Interviewer: The target is a bacterial glutaredoxin, with this sequence: MRDILIYTKIPCPYCTKAKALFNKKSVPFREIDVTNDPDAHREMVERSSRKTVPQIFIDGKSIGGCDDLYALYESGELEL

The starting minibinder is: QEREYRRRLRRFIRRLFRDIDEVEEALDEELGGDFFADDDGDDQGTEEQQEEFERLFEEYPEAAEIFLRIARRLLELLRRRRR

In silico complex, binder last:
């Protein structure tokens, strides 16, 4: 079982698209909504070096955003 | 007009999730069936989707609430499991 964490905002279409992949593959994940949480947003930036959502971490490693997730999945580099 | 933003929202969501069959059920539940809105919508909808979304929500703040309901329903439909 992978440890998946996604930082999101509301509304965020690409956040929804990332979660859709996890749900489609029946993969559980944790979500941190940073919309009204400046401290959580700062943590996201510190861990990912990026200011935008979504930011996805798998087993503690930053893999990037929605486009990065789908690229890794489509290439077969990421098994879900 | 409100009908116009619903059509724009439906098109945006349909393109964002076009590989996910459950999107049509979520759209129909939240926006209603729409027989004439079929599909020459495969033209330029694939670029600048993020900018289109942002403009839609600036012009029609109510669209954000409807998007959230559709997104929630879609994610719920996808959670239906087949083991």
């Amino acid at each position: 079982m992978r440890d998946i964490l996604i930082y999101t905002k509301i509304p965020c279409p690409y956040c929804t698209k990332a979660k859709a992949l996890f749900n489609k593959k029946s993969v559980p994940f944790r979500e941190i909504d940073v919309t009204n949480d400046p401290d959580a947003h700062r943590e996201m930036v510190e861990r990912s070096s990026r200011k935008t959502v979504p930011q996805i971490f798998i087993d503690g490693k930053s893999i990037g955003g929605c486009d990065d997730l789908y690229a890794l999945y489509e290439s077969g580099e990421l098994e879900l | 007009q409100e009908r116009e933003y619903r059509r724009r929202l439906r098109r945006f969501i349909r393109r964002l999730f076009r590989d996910i069959d459950e999107v049509e059920e979520a759209l129909d539940e939240e926006l209603g069936g729409d027989f004439f809105a079929d599909d020459d919508g495969d033209d330029q909808g694939t670029e600048e989707q993020q900018e289109e979304f942002e403009r839609l929500f600036e012009e029609y703040p109510e669209a954000a609430e409807i998007f959230l309901r559709i997104a929630r329903r879609l994610l719920e439909l996808l959670r239906r499991r087949r083991r």

Designer: All the structures and outcomes here are computed predictions, and none is an experimental measurement.

Interviewer: The first round edits the binder with A71G and R79H. What happens?

Designer: Predicted affinity falls, so the starting design remains the baseline. Both positions lie in helix 4, where A71 rests against the target's T16 and R79 against its N23. The replacements only graze those partners, and the binder's F67 loses the target's P11. Glycine removes a methyl group and may loosen the helix, but either edit could be responsible.

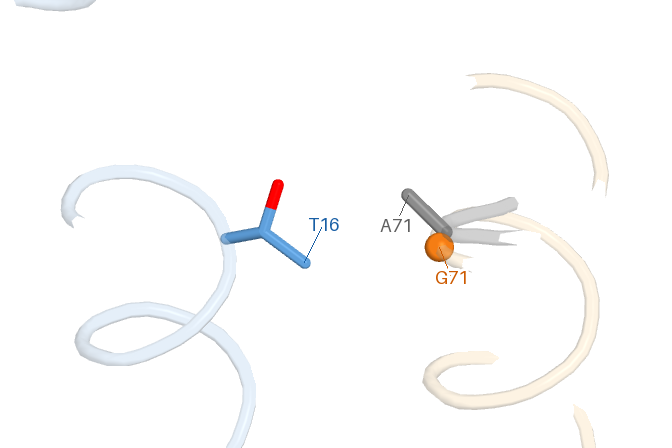
A71G beside target T16, with the old side chain gray, the new one orange and target residues blue. Each close-up shows one of several predicted models, with close polar atoms joined by dashes; only those that persist from model to model count as bonds in the text.

Interviewer: What about L16G with Q50L?

Designer: That pair is predicted to be severely damaging. L16, in helix 1, lies across the target's P13, Y14 and K17, while Q50, in helix 3, also meets Y14. The variant has no reliable placement on the target. Stripping away leucine's broad nonpolar surface is a plausible cause, though Q50L may contribute.

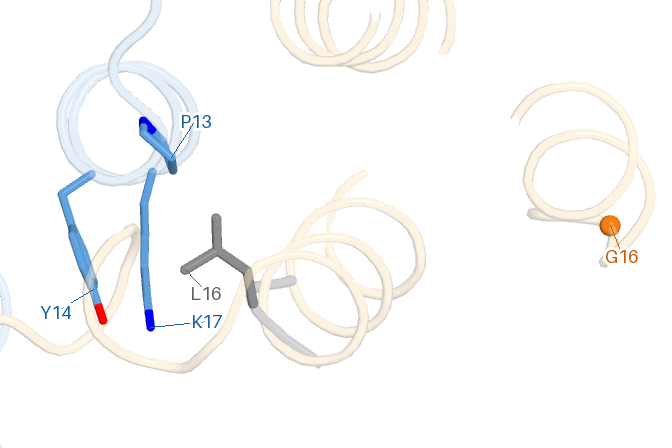
L16G overlaid on the baseline pose, near target P13, Y14 and K17.

Interviewer: How do L78R and R81V fare?

Designer: Predicted affinity falls sharply. In the baseline's helix 4, L78 nestles against the target's A20, N23 and K24, and R81 just brushes its S26. An arginine at 78 would bring positive charge near that lysine, but the variant's binding geometry is too uncertain to confirm any repulsion.

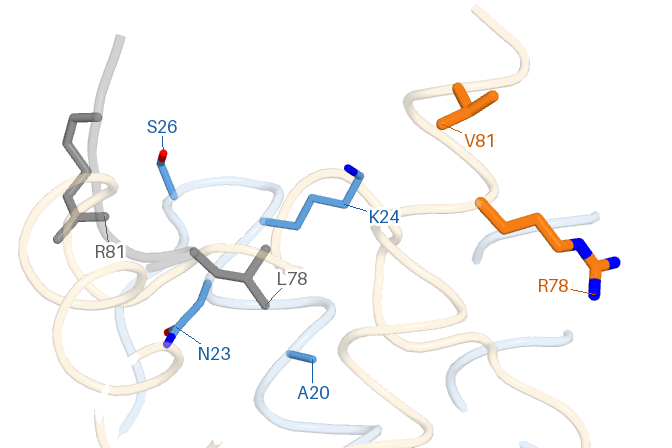
L78R and R81V overlaid on the baseline pose, near target A20, N23, K24 and S26.

Interviewer: And F17M together with A71L?

Designer: Predicted affinity drops a long way, and no dependable complex emerges. The binder's F17, in helix 1, normally covers the target's T16 and K17, and A71 sits against the same threonine. Methionine gives up a rigid ring, while leucine may crowd a space suited to alanine.

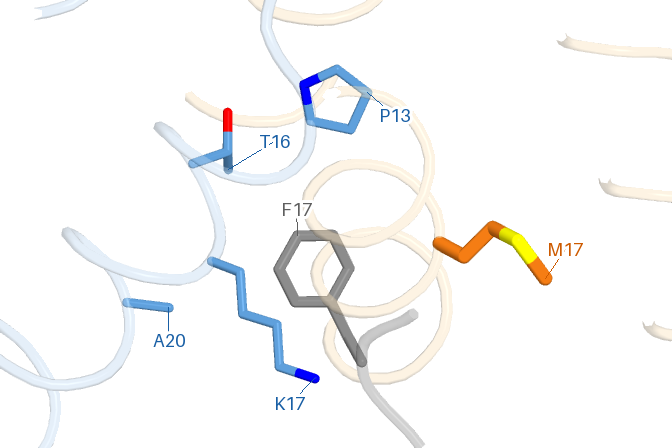
F17M superimposed on the baseline pose, with target P13, T16, K17 and A20.

Interviewer: What does F17T do when paired with Q50M?

Designer: Together they are predicted to be very damaging, leaving the binder's position unresolved. Threonine is probably too short to replace phenylalanine against the target's T16 and K17, and it suits helices less well. Q50M also alters a contact with the target's Y14, so the blame cannot be assigned.

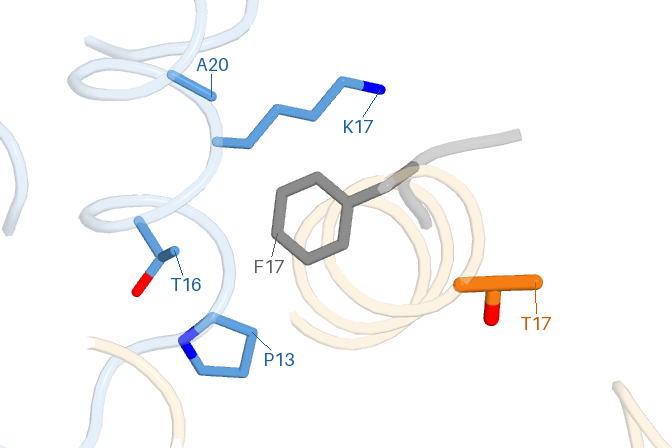
F17T superimposed on the baseline pose, with target P13, T16, K17 and A20.

Interviewer: This round combines F53Y and L78F. How does it compare?

Designer: Predicted affinity falls steeply. The baseline's F53, in helix 3, touches the target's P13, and L78 fits against its A20, N23 and K24. One edit adds a hydroxyl and the other a bulky ring. Either might disturb the fit, and there is no trustworthy arrangement to tell which.

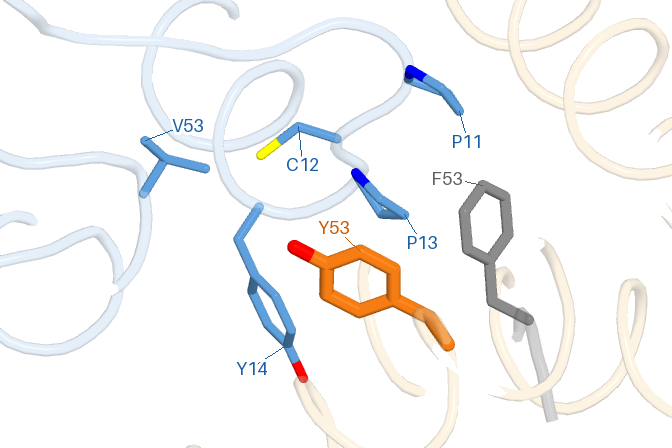
F53Y with target P11, C12, P13, Y14 and V53.

Interviewer: What comes of L16E, F17E and L68F?

Designer: They are predicted to be highly damaging, with no convincing docked structure. Two glutamates replace the hydrophobic pair covering the target's P13, Y14, T16 and K17. Even with that lysine nearby, burying charge is probably costly. L68F also enlarges a helix 4 residue lying against the target's I10 and P11.

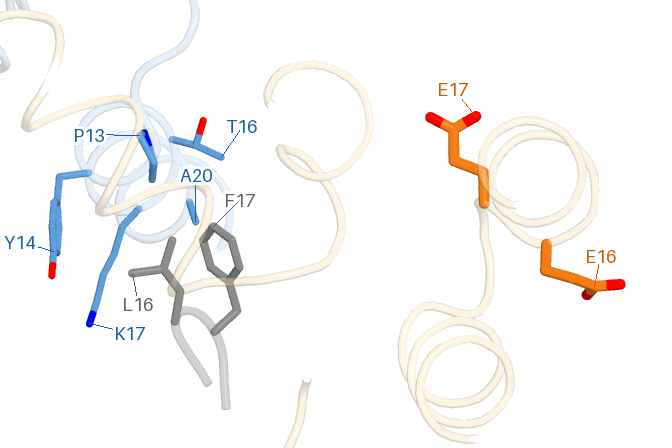
L16E and F17E overlaid on the baseline pose, near target P13, Y14, T16 and K17.

Interviewer: And D42G with L68A?

Designer: These are predicted to be tolerated, with no real gain, so the starting design stays the baseline. Binder position 42 is in a loop and has no lasting target contact either way. Alanine at 68 lets go of the target's I10 and P11. The binder's F67 also leaves P11, but its A64 settles against that proline, which may compensate.

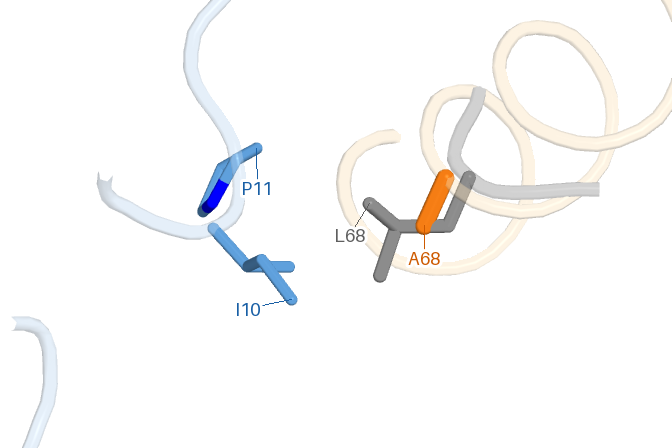
L68A beside target I10 and P11.

Interviewer: What follows from A64R and R82H?

Designer: Predicted affinity rises, and both edits enter the baseline. They sit toward opposite ends of helix 4. A64 only skimmed the target's P11, whereas the longer arginine lies against it. R82 hardly reached the target's K24 and S26, whereas histidine rests on K24 and has a backbone hydrogen bond with S26. Firmer contact at both ends may explain the gain, though neither edit is isolated.

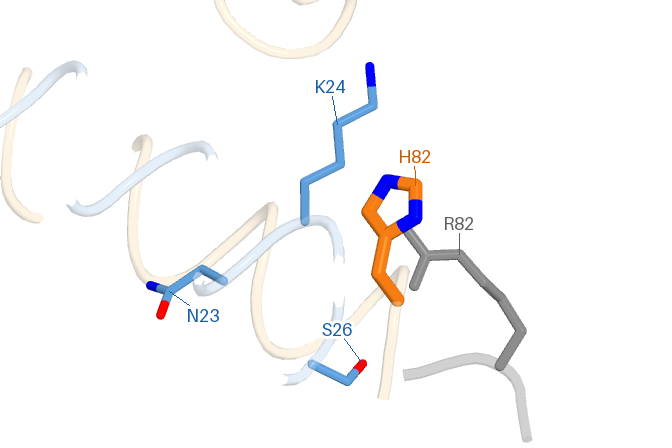
R82H near target N23, K24 and S26, with the old binder overlaid on the new pose.

Interviewer: From there, what do F17W, D19N and L75Y do?

Designer: Predicted affinity plunges, and the binder cannot be placed with confidence. D19N removes a loop charge close to the target's E74, which in principle eases repulsion. However, the other edits enlarge residues already fitted to the target: F17 against T16 and K17, and L75, in helix 4, against T16, K19 and A20. Crowding is a reasonable guess.

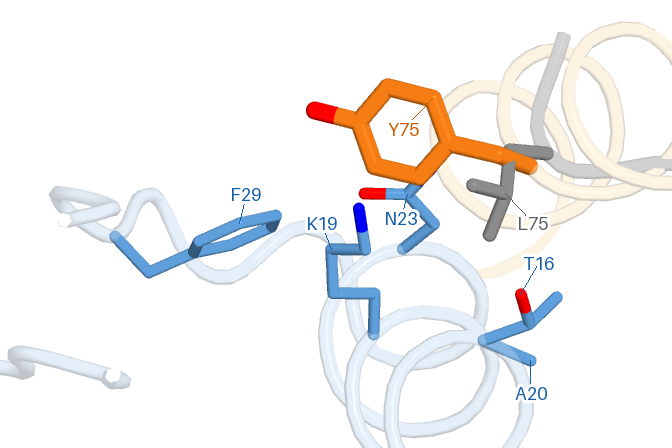
L75Y overlaid on the baseline pose, near target T16, K19, A20 and N23.

Interviewer: How about F12A, L16F and R64Q?

Designer: The combination is predicted to be badly damaging. In helix 1, F12 and L16 share the target's P13, and L16 also reaches its Y14 and K17. Shrinking one and enlarging the other need not preserve that surface's shape, and glutamine may cover the target's P11 less well than R64. Without a reliable complex, these remain inferences.

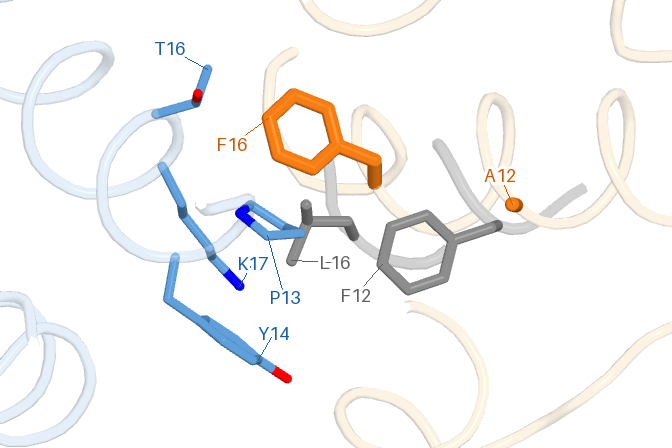
L16F and F12A superimposed on the baseline pose, with target P13, Y14, T16 and K17.

Interviewer: What is the result of D28Q and A71S?

Designer: Predicted affinity is essentially unchanged, and neither edit is kept. Binder position 28, in helix 2, makes no persistent contact before or after. Serine at 71 meets the target's T16 as alanine does, suggesting that this spot accepts a small side chain even if it is polar.

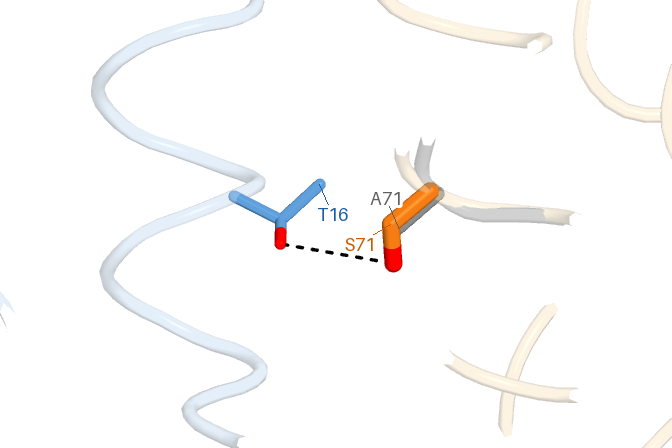
A71S beside target T16.

Interviewer: F53Y returns, now with H82Y. What happens?

Designer: This pair is predicted to be advantageous and joins the baseline. Y53 keeps the target's P13 and trades P11 for Y14. Y82 retains the contact with the target's K24 and the backbone hydrogen bond with S26, while the binder's L78 slips off K24. The contacts do not reveal which tyrosine helps. The result does make L78F the likelier culprit in the earlier pairing, although the baseline has changed since.

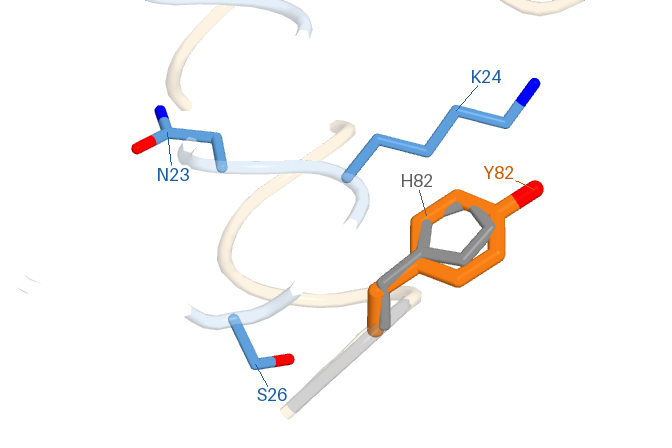
H82Y with target N23, K24 and S26.

Interviewer: And R64K with Y82F?

Designer: Predicted affinity falls, so R64 and Y82 stay. Lysine still touches the target's P11, and phenylalanine lies against its K24 and S26, but the backbone hydrogen bond with S26 disappears. That loss may matter, as may exchanging arginine's flat guanidinium group for an amine.

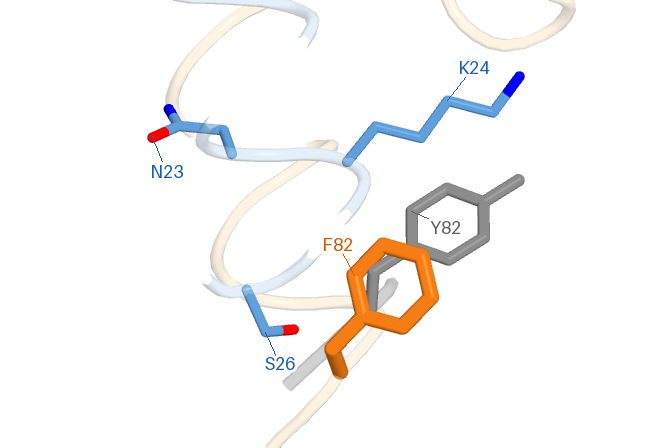
Y82F with target N23, K24 and S26.

Interviewer: What do F12L, L27V and L68I bring?

Designer: A rise in predicted affinity, so all three are carried forward. Leucine at 12 gives up the target's P13, which the binder's F57, in helix 3, picks up. Position 27, in helix 2, has no steady partner on the target either way. I68 keeps the target's I10 and P11, while L78 loses its N23. Subtle repacking may be involved, but the contacts offer no clear explanation.

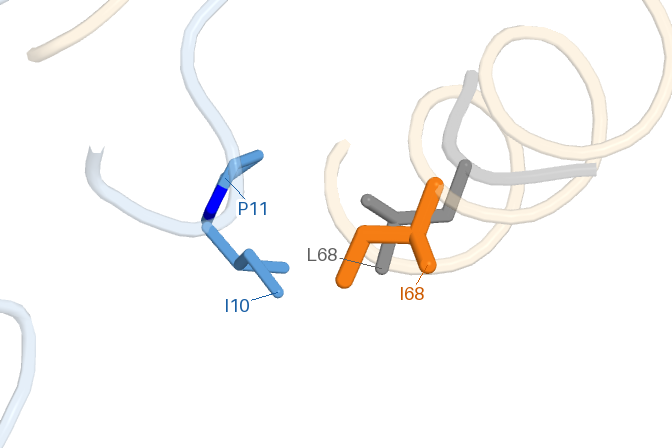
L68I beside target I10 and P11.

Interviewer: How does the round with E22D and L75F turn out?

Designer: It is predicted to be strongly damaging. Binder position 22, in helix 2, has no stable target contact in either form. F75 still covers the target's T16, K19 and A20, but the backbone hydrogen bond to N23 is gone. New contacts from the binder's F67 to T16 and L78 to N23 do not make up the difference. As with L75Y, a ring may fit poorly here, though neither edit appears alone.

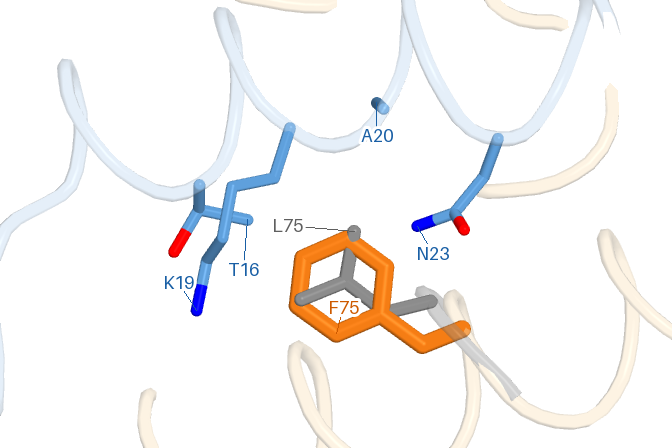
L75F with target T16, K19, A20 and N23.

Interviewer: What about F57V, L78Q and Y82Q?

Designer: Predicted affinity falls heavily, and the baseline stands. Valine no longer holds the target's P11 and P13, and Q82 loses its K24 and scarcely reaches S26. Q78 gains a hydrogen bond to the backbone of the target's A20, but the binder's R64 loses one to the backbone of I10. The binder's D19 also comes near the target's similarly charged E74. Losing two aromatic contacts probably outweighs the gains.

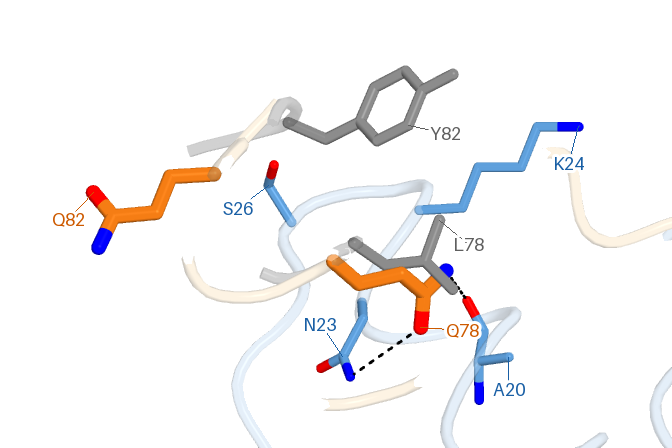
L78Q and Y82Q with target A20, N23, K24 and S26.

Interviewer: Which design comes out best overall?

Designer: The one carrying F12L, L27V, F53Y, A64R, L68I and R82Y, whose predicted affinity is far above the start's and whose interface is confidently modelled: QEREYRRRLRRLIRRLFRDIDEVEEAVDEELGGDFFADDDGDDQGTEEQQEEYERLFEEYPEAREIFIRIARRLLELLRRRYR

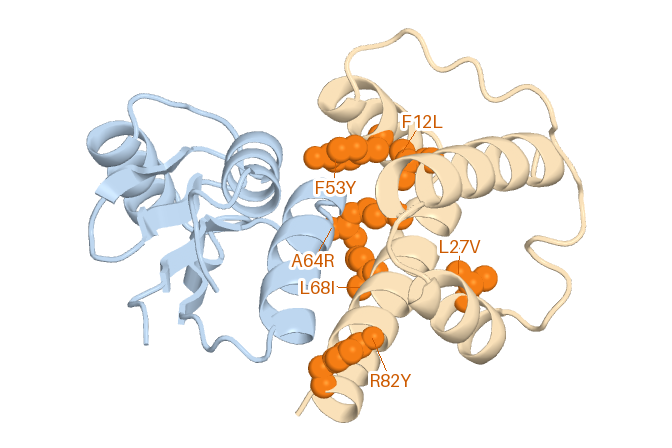
The whole final complex, with the target pale blue, the binder pale orange and side chains that differ from the start as orange spheres.

Interviewer: So what does this target want from a binder?

Designer: The predictions favor closely fitted, largely nonpolar contact along the target's I10 to P13 stretch and the helix that follows. The binder's aromatic Y53, F57 and F67 gather around the target's prolines, with aliphatic I68 against I10 and P11. Along the target helix, they favor leucines at binder positions 16, 75 and 78, phenylalanine at 17, and a small alanine or serine at 71.

At the edges, they favor residues that combine packing with hydrogen bonding: R64 at the target's I10 and P11, and Y82 at its K24 and S26.

Because the edits come in groups, the warnings are tentative. The predictions argue against charge at binder positions 16, 17 and 78, shrinking 16, 17 or 57, glycine at 71, and extra bulk at 71, 75 or 78. They also favor preserving the backbone hydrogen bonds with the target's N23 and S26.